The starting design is a 64-residue helical minibinder, modelled against a largely hydrophobic, loop-rich surface of a hydrogenase maturation protease from Actinomycetota. All structures and binding effects here are computed, not measured.

The binder starts as: MSEVQRLLESGELTYDVVERMLIEKAKKLGKSEDEIKLIVKLYKEAYERYGTVMDGATLLHYLK

The target is: MHRTSARVLVGGIGLPWLRDLDFGTQFVRRVEGLDWPDDVVVEDLSYAAHRVLHRLKELKPEKVVLVGAMPRDIDPPGTIRRYVLDLTPPGDKEVADRLSEAIGGIIDLDHTLAIVRYWKGFPAGTVVIEVEPNDRAFGLGFSSEVEEKVEEVLDMVRAECGIVEETTQ

Structure prediction before any mutation:
């Protein structure tokens, strides 16, 4: 069933067949069938940014959590980074460049973030959870450094969705 | 403007064109025959599943 509303959208952004760079897509595929609250939508957003904009306008989520891999080349492979997205739109020239690149098939996490921000598509408080990739080559499956972080990322995403285990007294 | 972008804008970015570009780039990069076969297989499966060449175009950009 196509979902048309959500309190939280958990979106994965990945690059198919590029090992750790596909983290966002493969993460979502692994976890989408788990027991999520009825008002949480977990989806692969690895498509053109205008389609991401359309999906956001349709769902109108109060909160967005984005998951992906992005090489920053600062931290060791497997490092998890969480940040609240700065919603300041990029300038007109940067967006034009990003749109030109996206037409050519460049749809990574940063490209999607820039394009959707330009059209003010994200709600305030949007969170990004990134993993630093190790293996970026053509192929399927994750490096051990990234694979061993899947459960930690899941715990973080569940926390962002307000899923907390209550202590029974 | 990339050749991919130019072909897309002209309506000439077809399944066969992207397939040939993938094979040519993979050979230039020294990829094995088995790896090239896998690239072609995955691209074909994506095209059949989604009806678009865009996963192939993305791979064409990022393949190293």

Binder helix 1 lies against target Ser100, Ile103 and Gly104, and helix 3 covers target Trp17 and Phe138. Helix 4 spans the site, touching the target's Leu15 to Leu18 loop, Gly105, Ile106, Asp108 and Phe138. Every mutation is in the binder and is made to the best design so far.

Does p.Lys41Phe sacrifice predicted binding strength? Yes, modelled strength falls, and the starting design stays. Binder Lys41 has no steady contact with the target, and the phenylalanine variant cannot be placed with confidence, so the contacts do not explain the loss.

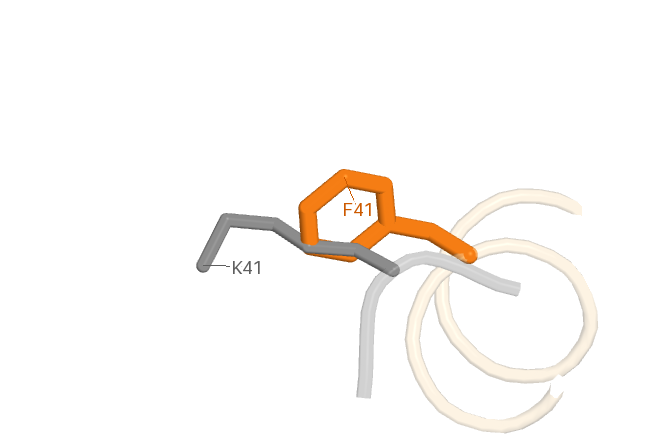
The site of p.Lys41Phe, with the old side chain gray and the new one orange; target residues, blue in close-ups, are too distant to appear here. In every panel, a dashed line is a polar contact in that particular model; only those that persist from model to model count as bonds in the text.

Is p.Leu8Met bad news for binding? No, the prediction is good news, and this becomes the best design so far. Binder Met8 rests against target Ile103, just as leucine did. Its longer, more flexible side chain may fit that branched hydrophobic partner more comfortably.

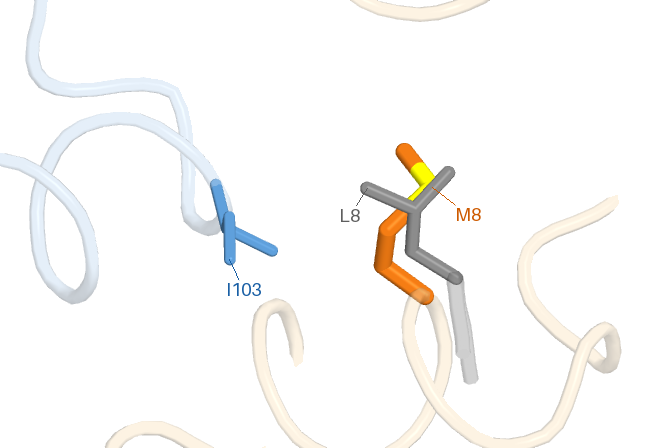
The p.Leu8Met mutation beside target Ile103.

What is the verdict on p.Ile39Ala: tighter, looser or the same? Far looser, as computed, so isoleucine stays. Binder Ile39 presses against target Phe138, and with alanine no reliable binding mode emerges. A lone methyl group probably leaves too much of that ring uncovered.

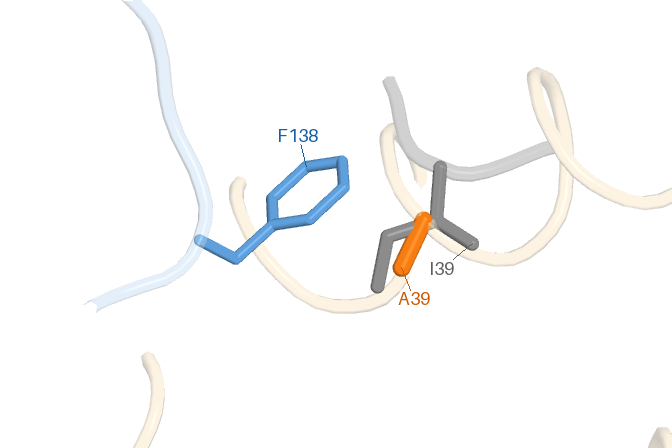
The p.Ile39Ala mutation beside target Phe138.

Would p.Glu35Leu/p.Leu38Met/p.Leu63Val hurt how the binder sticks? Yes, it is predicted to hurt badly, and it is dropped. Binder Leu38 and Leu63 lie against target Phe138, which binder Glu35 only grazes, while the variant's placement is uncertain. Reshaping the ring's surroundings may spoil the fit, though no single mutation can be blamed.

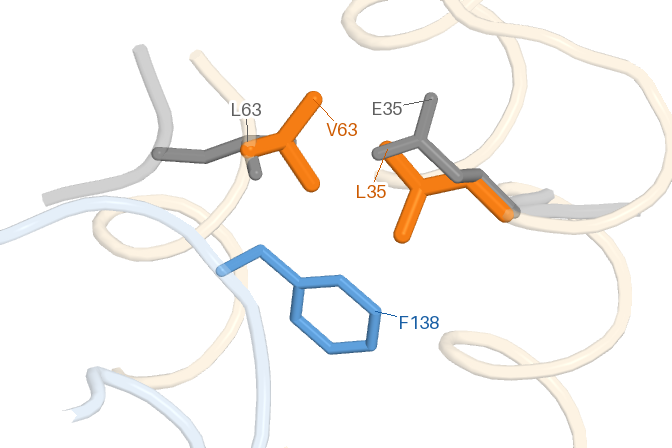
The p.Glu35Leu/p.Leu63Val mutations near target Phe138, overlaid on the earlier design's pose.

Does p.Leu38Phe/p.Tyr43Met/p.Asp55Phe gain or lose affinity relative to the best design so far? It loses a great deal of predicted affinity and is set aside. Beforehand, binder Leu38 meets target Phe138, binder Tyr43 brushes target Trp17, and binder Asp55 sits against target Pro16 and Trp17. The variant has no convincing arrangement, perhaps because the added rings crowd the interface.

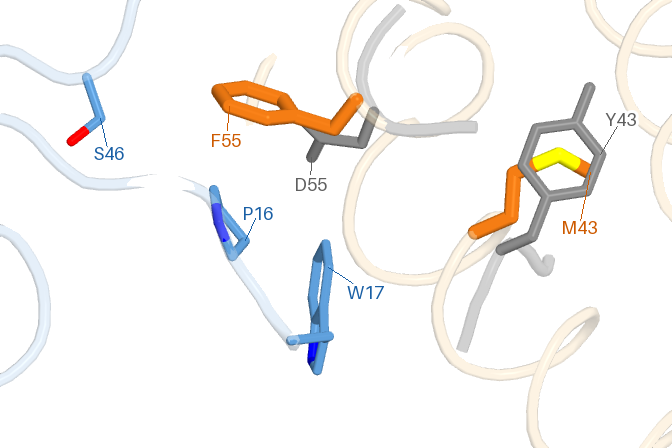
The p.Tyr43Met/p.Asp55Phe mutations with target Pro16, Trp17 and Ser46.

Does p.Asp55Leu/p.Leu59Phe/p.Leu63Glu sacrifice binding strength? Yes, computed strength drops sharply, and none of it is kept. The original binder residues together touch target Pro16, Trp17, Leu18 and Phe138, but their replacements cannot be located reliably. Extra bulk at binder position 59 or a charge at 63 could disturb this nonpolar patch, although the effects are not separable.

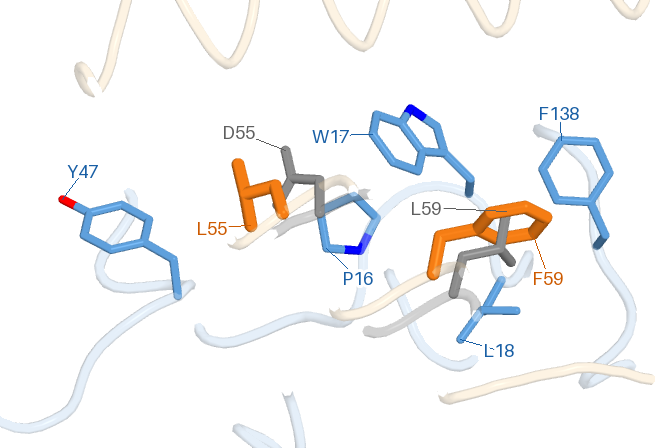
The p.Asp55Leu/p.Leu59Phe mutations with target Pro16, Trp17, Leu18, Tyr47 and Phe138.

Is p.Ala46Trp bad news for binding? Yes, very bad news in the model, so alanine remains. Binder Ala46 tucks against target Trp17, and the variant finds no dependable fit. A space that suits a methyl group probably cannot hold an indole ring.

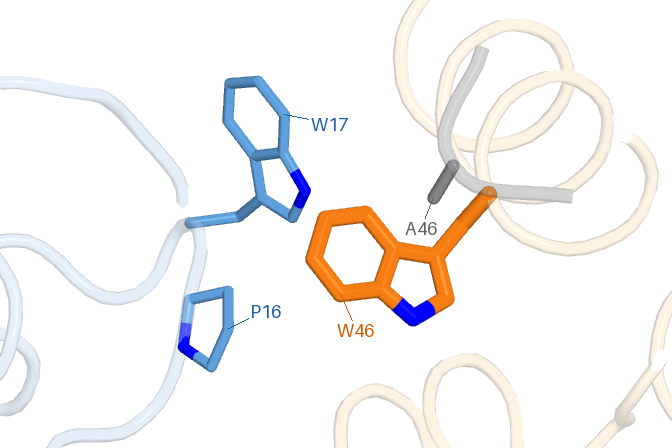
The p.Ala46Trp mutation with target Pro16 and Trp17.

With binder Met8 in place, is p.Lys41Phe tighter, looser or the same? Looser, by prediction, and it is not carried forward. Neither lysine nor phenylalanine touches the target steadily here. Trading a charged side chain for a hydrophobic ring may be costly when that ring has no partner.

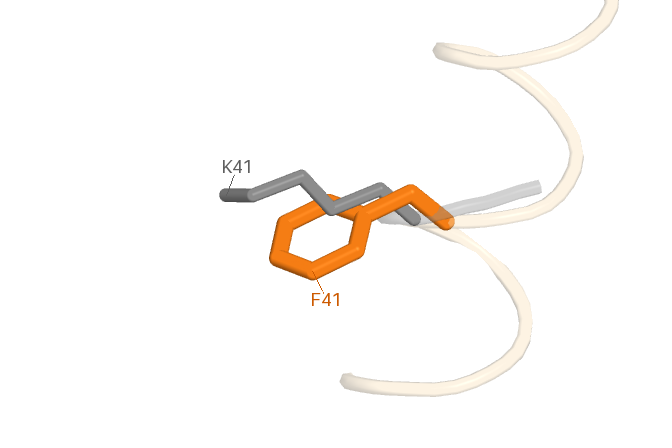
The p.Lys41Phe mutation, with no target residue near enough to draw.

Would p.Tyr62Arg hurt the binder's grip? Yes, severe harm is expected, and tyrosine stays. Binder Tyr62 nestles among target Leu15, Leu18 and Ile106 and hydrogen-bonds to target Asp108. Arginine could in principle pair with that aspartate, yet no trustworthy complex results, suggesting that the ring's hydrophobic packing is what matters.

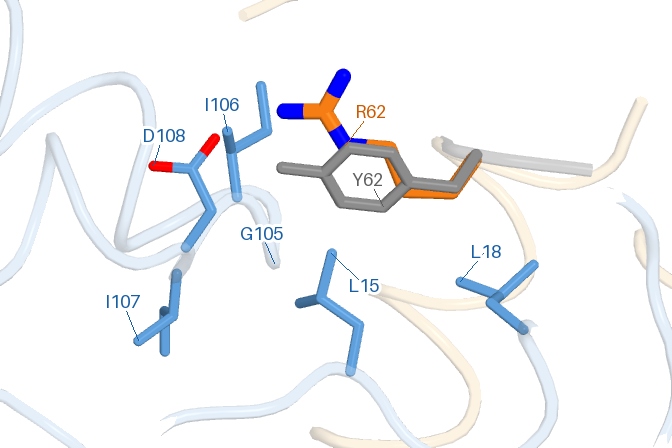
The p.Tyr62Arg mutation, overlaid on the earlier pose, with target Leu15, Leu18, Ile106 and Asp108.

Does p.Met8Tyr gain or lose affinity? Neither: predicted affinity is about the same, and the best design so far keeps methionine. Both side chains lean on target Ile103, which seems to accept an aromatic ring as readily as a flexible chain.

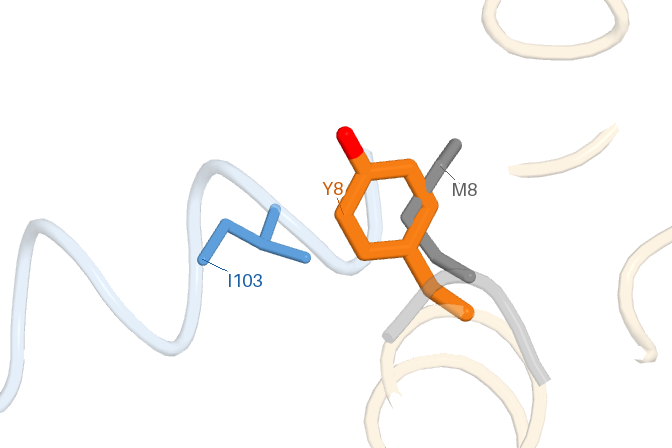
The p.Met8Tyr mutation beside target Ile103.

Does p.Ile39Val/p.Asp55Glu/p.Leu59Lys sacrifice binding strength? Yes, much of the modelled strength is lost, and the design is discarded. Binder Ile39 and Leu59 both contact target Phe138, with the leucine also reaching target Trp17 and Leu18, while binder Asp55 meets target Pro16 and Trp17. The new contacts are uncertain. Burying lysine's charge is a plausible cost, but the other mutations may contribute.

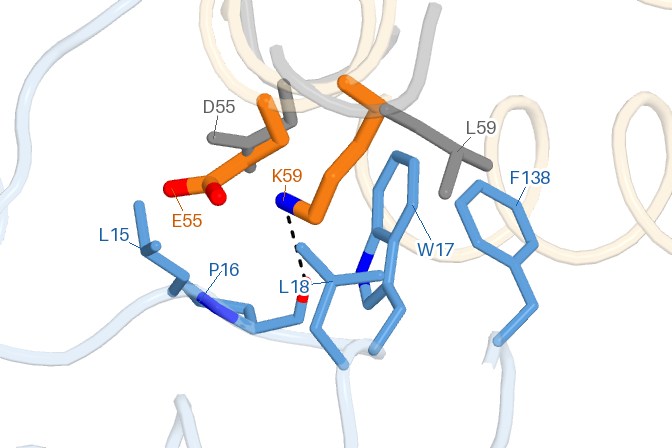
The p.Asp55Glu/p.Leu59Lys mutations with target Leu15, Pro16, Trp17, Leu18 and Phe138.

Is p.Met8Tyr/p.Glu9Phe/p.Leu42Ala bad news for binding? No, predicted binding improves greatly, making this the best design so far. Binder Tyr8 keeps the contact with target Ile103, and binder Phe9 now lies against it too, where glutamate only skimmed it. Binder Ala42 still touches target Trp17 and Phe138.

The surrounding contacts rearrange. Target Trp17 leaves binder Ala46, Asp55 and Leu59 and meets binder Leu38. Binder Arg49 gains a salt bridge to target Asp44, and binder Tyr50 settles against target Pro16. The smaller alanine may let helix 3 reseat while phenylalanine adds hydrophobic cover, but the credit belongs to the set, since only p.Met8Tyr has been tried alone, with little effect.

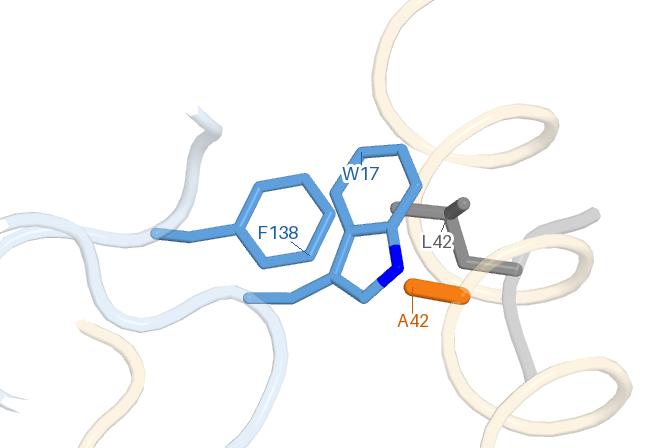
The p.Leu42Ala mutation with target Trp17 and Phe138.

On this background, what is the verdict on p.Lys41Phe: tighter, looser or the same? Tighter, as modelled, and it joins the best design so far. Binder Lys41 has no lasting partner, but Phe41 reaches target Trp17. Binder Glu45 also gains packing against that tryptophan, as does binder Thr58 against target Gly105. The rearranged interface seems to give the ring a partner it lacks in the earlier designs, which would explain the reversal.

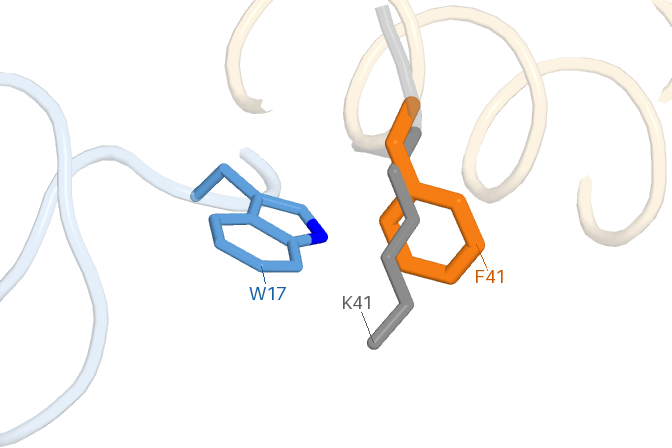
The p.Lys41Phe mutation beside target Trp17.

Would p.Thr58Phe hurt how the binder sticks? Yes, the predicted damage is large, so threonine is retained. Binder Thr58 fits against target Leu15 and Gly105 and hydrogen-bonds to the glycine's backbone. The variant has no well-defined placement, probably because phenylalanine lacks the hydroxyl and is too large for so close an approach.

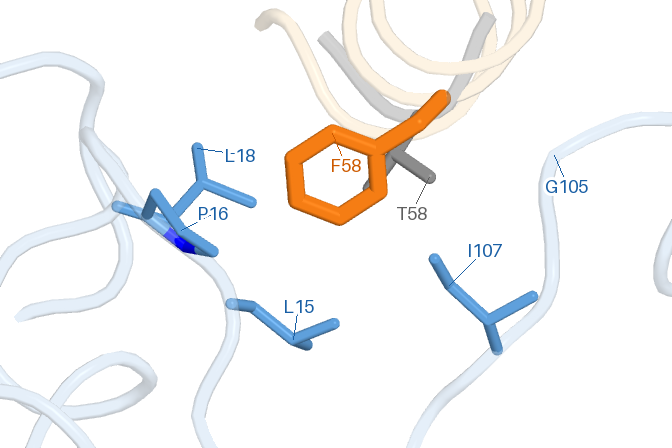
The p.Thr58Phe mutation with target Leu15, Pro16, Leu18, Gly105 and Ile107.

Does p.Tyr8Met/p.Leu38Tyr/p.Tyr62Val gain or lose affinity? It loses heavily in computed affinity and is left behind. Binder Tyr8 contacts target Ile103, binder Leu38 contacts target Trp17 and Phe138, and binder Tyr62 now covers target Leu15, Leu18 and Leu21. No reliable complex follows. Since methionine and tyrosine perform alike at position 8 in an earlier design, crowding at 38 or lost reach at 62 seems the likelier cause.

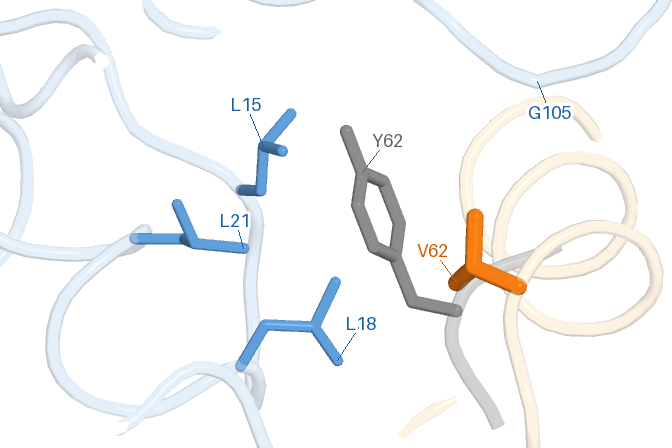
The p.Tyr62Val mutation, overlaid on the earlier pose, with target Leu15, Leu18, Leu21 and Gly105.

Does p.Gln5Lys sacrifice binding strength? No, predicted strength is roughly preserved, though without a gain glutamine stays. Either binder residue hydrogen-bonds to the side chain and backbone of target Ser100 and rests on target Ile103. A long side chain ending in a hydrogen-bond donor appears to suffice.

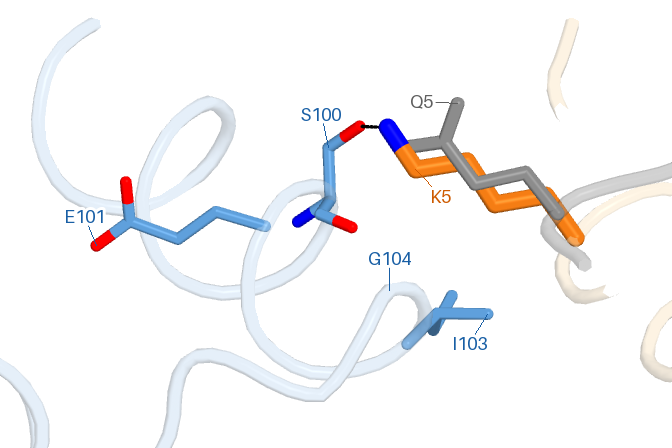
The p.Gln5Lys mutation with target Ser100, Glu101, Ile103 and Gly104.

Is p.Ala42Leu/p.Thr58Leu/p.Tyr62Trp bad news for binding? Yes, the prediction is far worse, and the mutations are not adopted. Binder Ala42 sits against target Trp17 and Phe138, binder Thr58 bonds to target Gly105, and binder Tyr62 covers target Leu15, Leu18 and Leu21. How the variant sits is unclear. Every replacement is larger and Leu58 has no hydroxyl, so crowding and a lost hydrogen bond may both contribute.

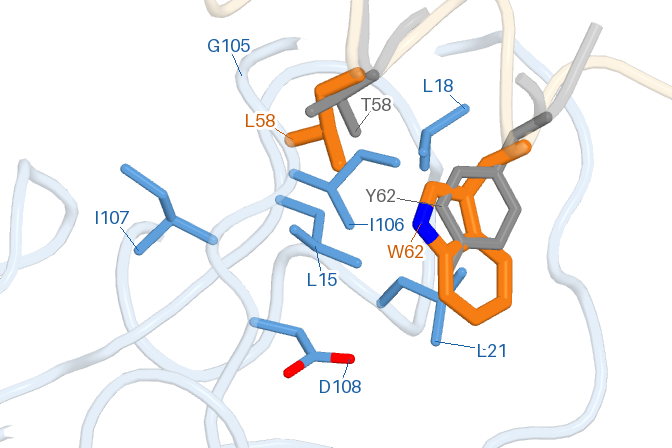
The p.Thr58Leu/p.Tyr62Trp mutations with target Leu15, Leu18, Leu21 and Gly105 through Asp108.

The best design overall carries p.Leu8Tyr/p.Glu9Phe/p.Lys41Phe/p.Leu42Ala and is predicted to bind far better than the start. Its sequence is: MSEVQRLYFSGELTYDVVERMLIEKAKKLGKSEDEIKLIVFAYKEAYERYGTVMDGATLLHYLK

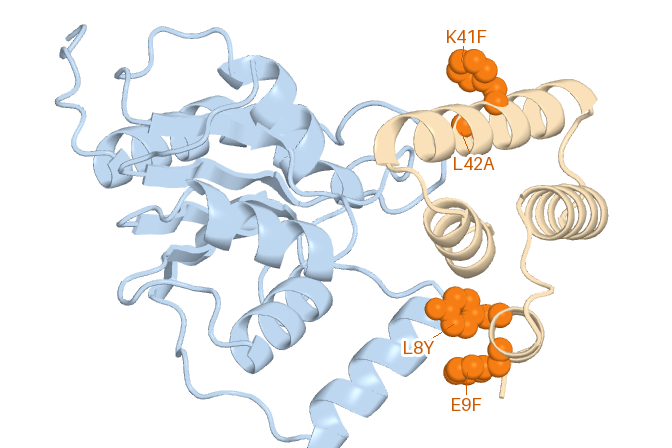
The whole final complex, with the target pale blue, the binder pale orange and the side chains that differ from the start as orange spheres.

The predictions favor a binder that surrounds target Trp17 and Phe138 with well-sized hydrophobic side chains: aliphatic ones at binder positions 38, 39, 59 and 63, and alanine at 42. Phenylalanine at 41 is favored only where it can reach target Trp17. Nearby, the best design sets a small residue at 46 and tyrosine at 50 against target Pro16, and pairs binder Arg49 with target Asp44.

For target Ile103, the models favor methionine or tyrosine at binder position 8, with phenylalanine at 9 in the best combination, while glutamine or lysine at 5 serves target Ser100. They also favor binder Thr58 for the backbone of target Gly105, and binder Tyr62 over the target's leucines. They argue against shrinking binder Ile39, placing large rings at 46 or 58, or putting arginine at 62. Charges at 59 or 63 and aromatic residues at 38 also look unfavorable, though that evidence comes only from combined mutations.